The target is a ModE family transcriptional regulator from the Terrabacteria group.

Target sequence: MHFADISPRIKLSLEKPSEQPDAIFGRGVAQLCRGVDRTGSLNKAAKEIGMAYSKAWRIVKHTEEAFAVQLLERNGAHGSTLTADGKALLETYEQLERDVERFAQERLAAIAAEFDR

Starting minibinder sequence: SSQERREGQIFNAAAENFVIALKKQGTSEADIERKLKALIKKNHPKQIEDLTDEELSELVKWRVGDILASQ

Co-folded model of the target and the binder:
């Protein structure tokens, strides 16, 4: 059996244990935060990923409450910005996502080599 | 559903154009916020059904600011 044509797919979420069972920082909120950091606008960030603005706003606010951290700051006519804490959490998520994906690729390749003798 | 997603995208564009048009007409930001809030409640109540009135006002302030900052 050849595993060379199979790739792992990882869906990473960071979770803060709490009484709020849906408290995750996943790819959706990460994409919104990265988009705000690049464009200065939650509206633009949501549009880029095909997400309704109300959903994007709810995801950000729910995540901020669950993690007890402020991710975005509203600056009136200057739009929105990613806070220092938001940037740190986003960069942590992005680095961990890359590391987990790399590890999964390496492990699948090693496992496949054991079966392809 | 794909129909709900498409309807939401059309409304998002219409809401954005609504804000921009009011700004060009000289409408105050406070009045734009009030009018956008009413538009959302009338046309897309499901998108905001879990929000208190105060939360909805906050969401609207964020959205108007973001839209106008892009101009």
């Amino acid at each position: 059996m050849h595993f060379a044509d199979i790739s792992p797919r990882i869906k990473l979420s960071l979770e803060k244990p709490s009484e709020q069972p849906d408290a995750i920082f996943g790819r959706g909120v990460a994409q919104l935060c990265r988009g705000v950091d690049r464009t200065g606008s939650l509206n633009k960030a949501a549009k880029e990923i095909g997400m309704a603005y109300s959903k994007a706003w709810r995801i950000v606010k729910h995540t901020e409450e669950a993690f007890a951290v402020q991710l975005l700051e509203r600056n009136g006519a200057h739009g929105s910005t990613l806070t220092a804490d938001g940037k740190a959490l986003l960069e942590t998520y992005e680095q961990l996502e890359r590391d987990v994906e790399r590890f999964a690729q390496e492990r699948l390749a090693a496992i496949a080599a054991e079966f392809d003798r | 559903s794909s129909q709900e997603r498409r309807e939401g995208q059309i409304f998002n564009a219409a809401a954005e154009n609504f804000v921009i048009a009011l700004k060009k007409q000289g409408t105050s930001e406070a009045d734009i916020e009030r009018k956008l809030k009413a538009l959302i409640k009338k046309n897309h109540p499901k998108q905001i059904e879990d929000l208190t009135d105060e939360e909805l006002s906050e969401l609207v302030k964020w959205r108007v600011g973001d839209i106008l900052a892009s101009q």

Nothing here was measured in the lab: all structures and all effects on binding are a model's predictions.

The first round makes Ile67Asn in the binder's third helix, and predicted binding is essentially unchanged. Isoleucine rests against target Asn43, whereas asparagine only grazes it. Among other shifts, Asn43 loses its hydrogen bond with binder Glu16 and gains one with binder Arg63, so the changes may offset each other. The starting design remains the current lead.

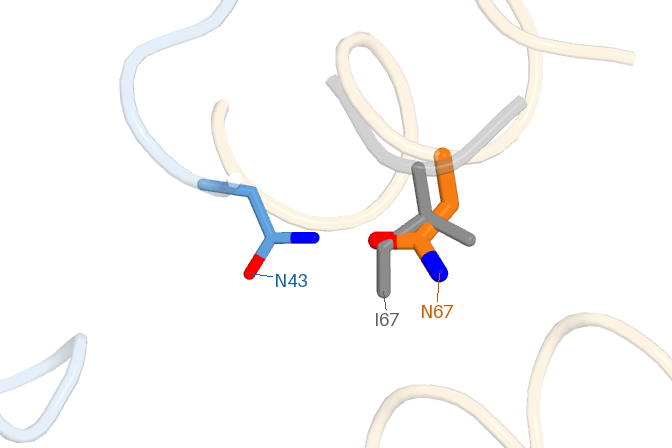
Ile67Asn beside target Asn43, with the old side chain in gray, the new one in orange and the target in blue. Dashes in these pictures mark polar contacts in a single prediction; a bond that most other predictions lack is treated as absent in the text.

With Arg63Ser, in the same helix, the design is predicted to bind about as well as before. Serine keeps both the packing against target Tyr53 and the backbone hydrogen bond to it, which suggests that neither needs arginine's length or charge. The substitution is not kept.

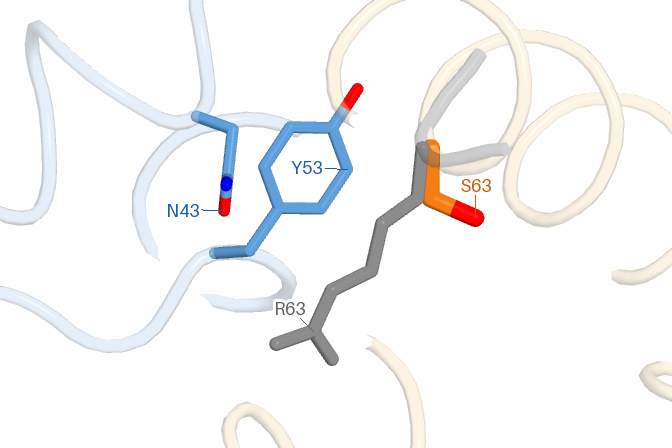
Arg63Ser with target Asn43 and Tyr53.

Asp66Trp, also in the third helix, sends computed binding sharply down. The aspartate nestles against target Ser41, Leu42 and Asn43, hydrogen bonding to the Leu42 backbone and to Tyr53 and Ser80. The model cannot place the variant reliably, so its contacts are unknown. A bulky indole probably neither fits this polar niche nor replaces the carboxylate as a hydrogen bond acceptor.

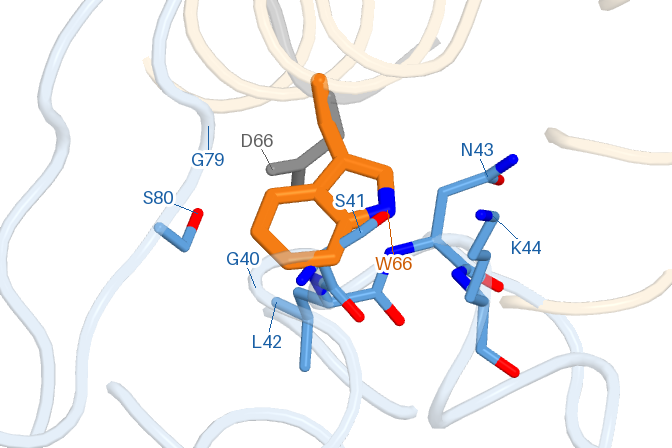
Asp66Trp laid onto the current lead's pose, with target residues including Ser41, Leu42, Asn43 and Ser80.

Asp66Thr makes the design far less likely to bind, by the model, than the current lead. No dependable bound arrangement emerges. Threonine is small and polar, so the trouble at this position seems to go beyond bulk: a neutral hydroxyl on a branched side chain is unlikely to reproduce the aspartate's hydrogen bonds.

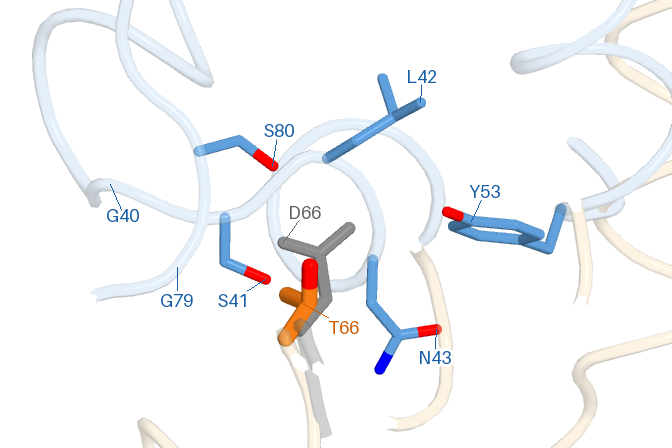
Asp66Thr laid onto the current lead's pose, with target residues including Leu42, Asn43, Tyr53 and Ser80.

Near the end of the third helix, Ala69Thr greatly reduces predicted binding. The alanine methyl lies against target His78, and with threonine the model no longer settles on a complex. There may be too little room here for a branched side chain, and threonine is also less suited to a helix. Ala69 stays.

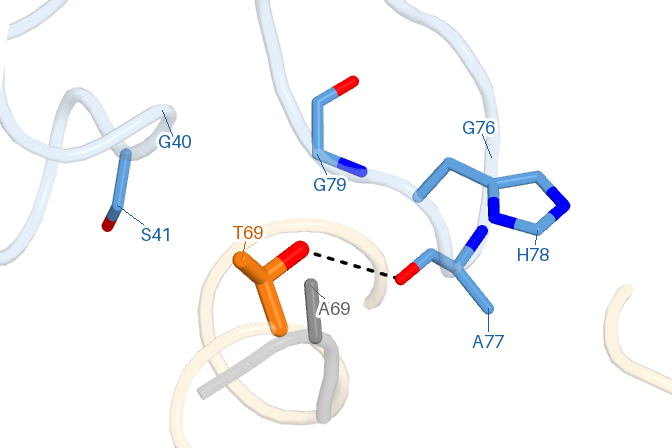
Ala69Thr with target Gly40, Ser41 and the stretch from Gly76 to Gly79.

The next round, Trp62Arg, gives a design predicted to bind much worse. From the third helix, the tryptophan touches target Trp57 and Lys61 on a helix and Leu72, Glu73 and Arg74 on a strand. The variant's placement is uncertain. Arginine presumably lacks the broad ring needed to fill this space, and it brings positive charge close to the target's lysine and arginine. Trp62 is retained.

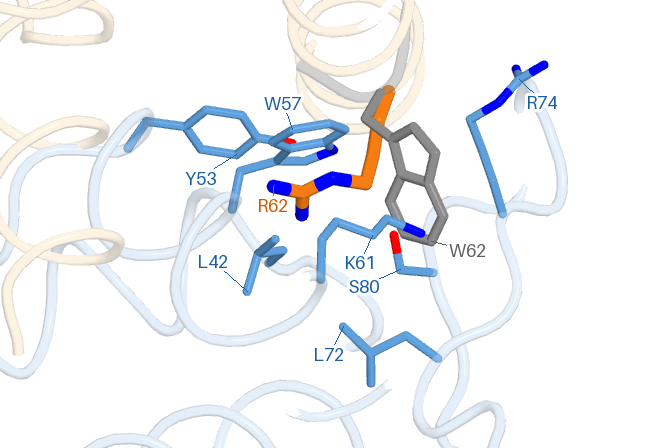
Trp62Arg laid onto the current lead's pose, with target residues including Trp57, Lys61, Leu72 and Arg74.

Computed binding holds steady with Lys61Asp, in the binder's third helix. The lysine only brushes target Arg74, while aspartate lies against it and forms a salt bridge and a backbone hydrogen bond. Binder Glu58 also gains a salt bridge to the target's Lys61, and binder Glu16 loses its hydrogen bond to target Asn43. The new charge pairs bring no net gain, perhaps because water competes for them, and the current lead stands.

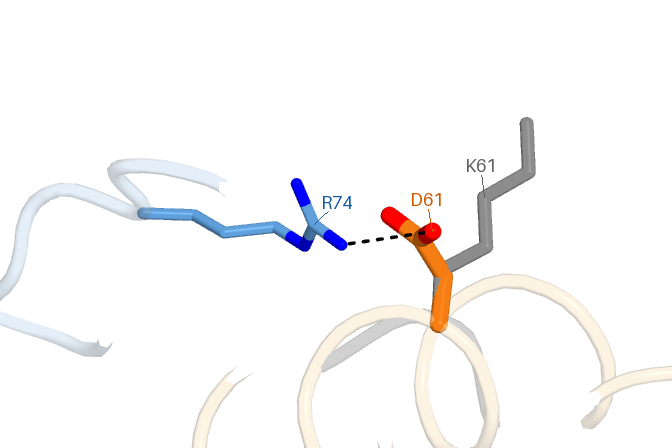
Binder Lys61Asp beside target Arg74.

Asp66Gln is predicted to bind far worse than the current lead, and the model finds no trustworthy way to dock it. Glutamine can hydrogen bond, but it is longer than aspartate and uncharged. Together with the tryptophan and threonine results, this suggests that the niche around target Leu42, Tyr53 and Ser80 calls for a short carboxylate.

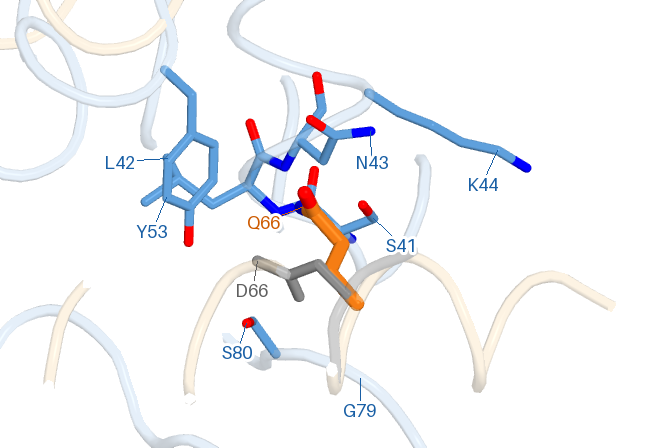
Asp66Gln laid onto the current lead's pose, with target residues including Ser41, Leu42, Asn43, Tyr53 and Ser80.

With Leu51Phe, in the loop before the third helix, predicted binding is greatly improved. Leucine hardly reaches target Trp57 and Arg58, whereas phenylalanine sits against both and against Ser54. Binder Glu55 also gains contact with Trp57 and a salt bridge to Arg58. The larger, flat ring plausibly suits the indole and guanidinium groups here, covering surface that leucine leaves open. This variant becomes the current lead.

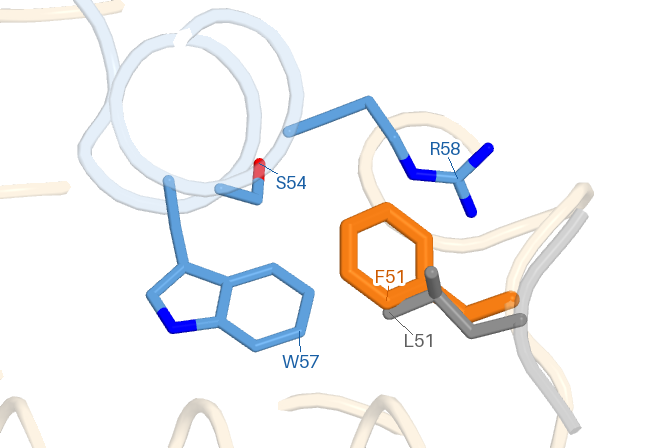
Leu51Phe with target Ser54, Trp57 and Arg58.

Ile67Thr, made on the Phe51 design, leaves it about as likely to bind, by the model. The contact with target Asn43 disappears, and threonine finds no lasting partner. Nearby, binder Trp62 trades a hydrogen bond to target Ser80 for a backbone one to Tyr53, and binder Ala69 meets target Ala77. As with asparagine, the isoleucine's packing appears dispensable. The substitution is not carried forward.

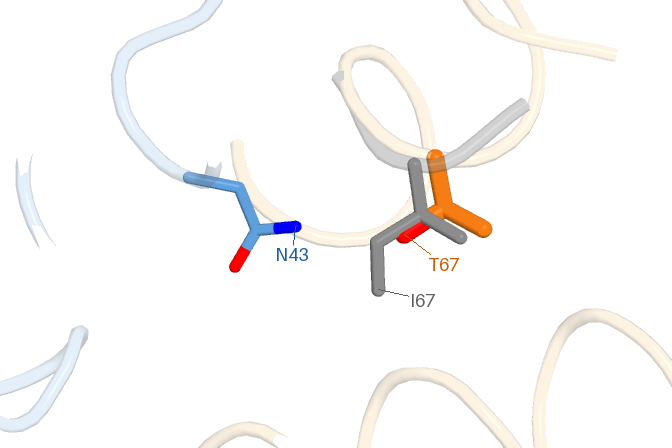
Ile67Thr beside target Asn43.

In the first helix, Ile20Leu has no appreciable effect on computed binding. Neither side chain makes sustained contact with the target, and the binder seems to tolerate this exchange of similar hydrophobic residues. The current lead keeps Ile20.

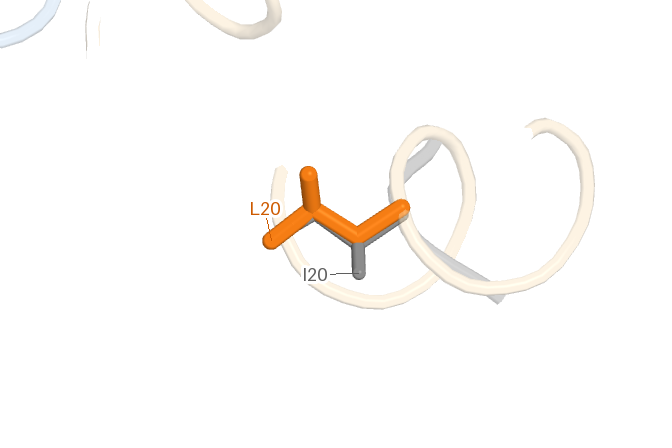
Ile20Leu, with no target residue near enough to be drawn.

Predicted binding is about the same after Glu58Ile, in the third helix. Both residues lean on target Trp57, although binder Glu55 loses its own contact with that tryptophan. The position apparently does not need a charge, nor does it profit from this more hydrophobic side chain, so Glu58 stays.

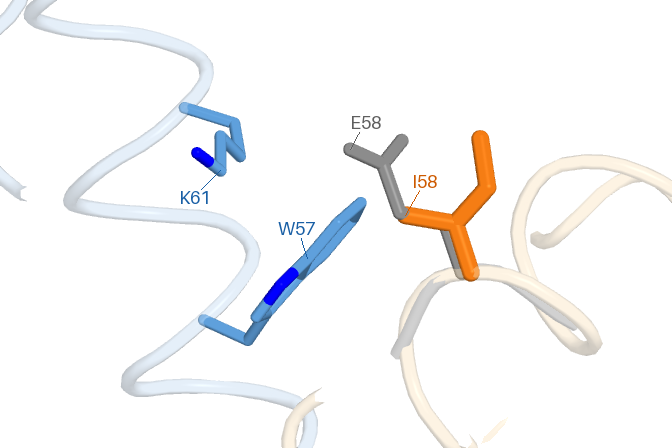
Glu58Ile with target Trp57 and Lys61.

Ser70Glu, at the end of the third helix, raises computed binding. Serine is only just in reach of target Ser41 and Lys44. Glutamate lies against Ser41 and hydrogen bonds to Ser41, Asn43 and the Lys44 backbone, while binder Gln47 picks up a hydrogen bond to target Ser54. The longer side chain probably delivers a good acceptor to donors that serine cannot engage, in a region where lysines favor negative charge. Glu70 joins Phe51 in the current lead.

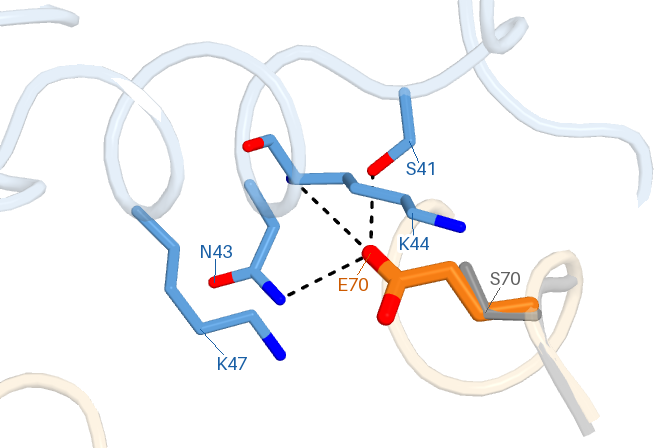
Ser70Glu with target Ser41, Asn43, Lys44 and Lys47.

Back in the loop, Phe51Gln makes the design less likely to bind, by the model. Glutamine merely skims target Ser54, Trp57 and Arg58, where the ring makes firm contact. Arg58 also loses its backbone hydrogen bond with binder Asp50 and its salt bridge with binder Glu55. Since leucine and glutamine both fall short, the aromatic ring seems to matter for its own packing and for positioning its neighbors. Phe51 is kept.

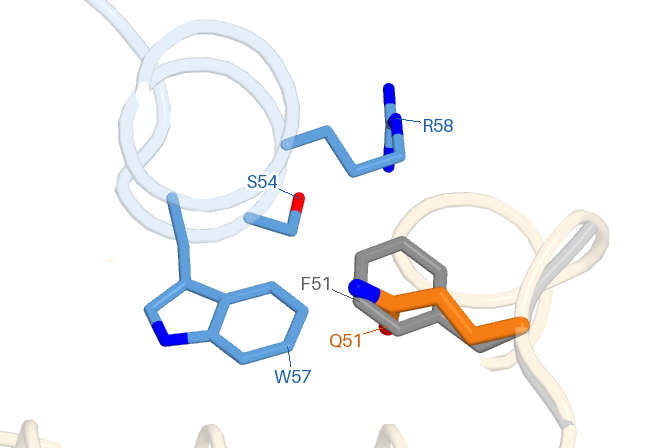
Phe51Gln with target Ser54, Trp57 and Arg58.

The Arg63Met variant is predicted to bind better than the current lead. Methionine preserves the packing and backbone hydrogen bond with target Tyr53, but gives up the hydrogen bond that arginine makes to target Asn43 in this design. Binder Trp62 gains packing and a backbone hydrogen bond with Tyr53, and binder Lys61 meets target Arg74. Binder Gln47 loses a hydrogen bond to target Ser54, and binder Ile67 loses touch with Asn43.

Serine also removed the charge at position 63 and brought no gain, so the benefit may come from a longer nonpolar side chain beside the tyrosine ring. That comparison is tentative, because serine was tried before Phe51 and Glu70 were present. Met63 is carried forward.

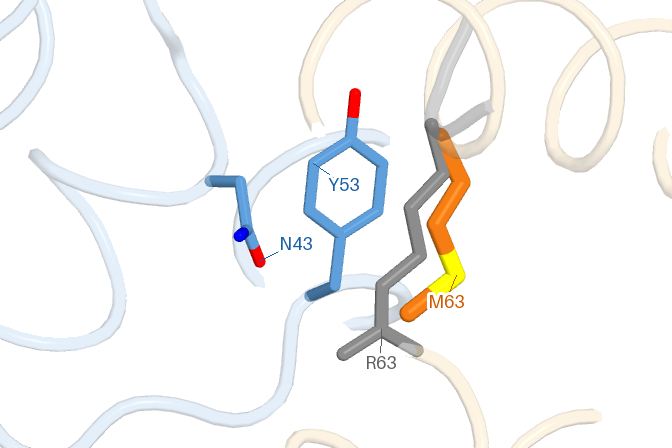
Arg63Met with target Asn43 and Tyr53.

Gln9Arg, in the first helix, leaves predicted binding about level. Glutamine has only a glancing contact with target Gly50 and arginine has no persistent one, so there seems to be little at stake. The current lead is unchanged.

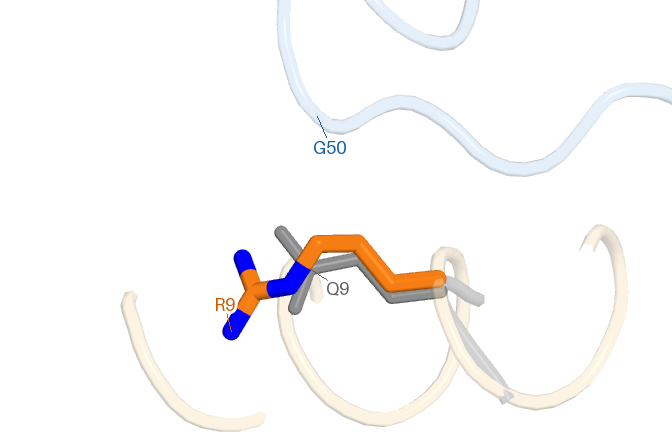
Gln9Arg near target Gly50.

With Glu55Met, early in the third helix, computed binding scarcely moves. Methionine still rests on target Trp57, but the salt bridge to target Arg58 goes, as does the backbone hydrogen bond between binder Asp50 and that arginine. These polar links may contribute little, or methionine's packing may compensate for them. Glu55 stays.

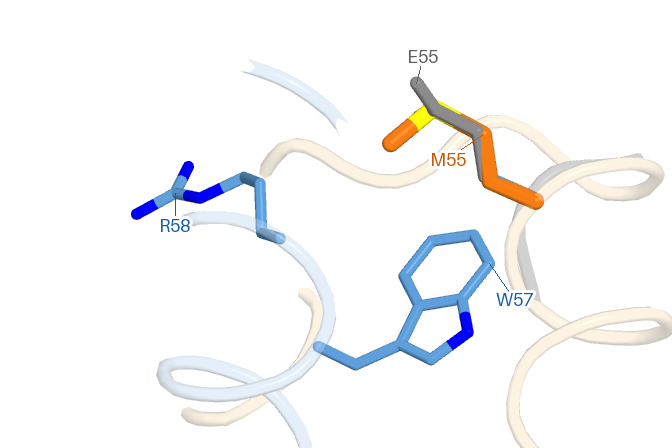
Glu55Met with target Trp57 and Arg58.

The best design of the series carries Leu51Phe, Arg63Met and Ser70Glu. It is predicted to bind far better than the starting design, and the model is confident in its interface.

Final sequence: SSQERREGQIFNAAAENFVIALKKQGTSEADIERKLKALIKKNHPKQIEDFTDEELSELVKWMVGDILAEQ

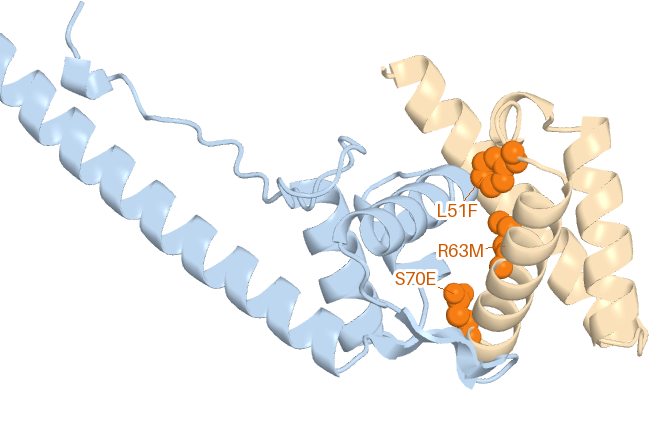
The whole final complex, with the target in pale blue, the binder in pale orange and the side chains that differ from the start as orange spheres.

The predictions favor a binder anchored by Trp62, Asp66 and Ala69 on its third helix. Position 62 appears to need a broad aromatic side chain between target Trp57 and the strand from Leu72 to Arg74. Position 66 calls for a short carboxylate, which in the final model hydrogen bonds with target Leu42, Asn43, Tyr53 and Ser80. Position 69 seems best kept very small against target His78. The case is strongest for Asp66, since the other two were each tested with just one replacement.

Around these anchors, the model prefers an aromatic ring at binder position 51 against target Ser54, Trp57 and Arg58, methionine at 63 beside target Tyr53, and glutamate at 70 reaching target Ser41, Asn43, Lys44 and Lys47. Binder Leu59 and the first helix's Asn12 and Glu16 are among the other modelled contacts, but their importance is untested. The substitutions tried at binder positions 9, 20, 55, 58, 61 and 67 make little predicted difference, even when they add or remove a salt bridge. What the predictions argue against is replacing Asp66, putting arginine at 62, introducing a branched side chain at 69, or giving up the ring at 51.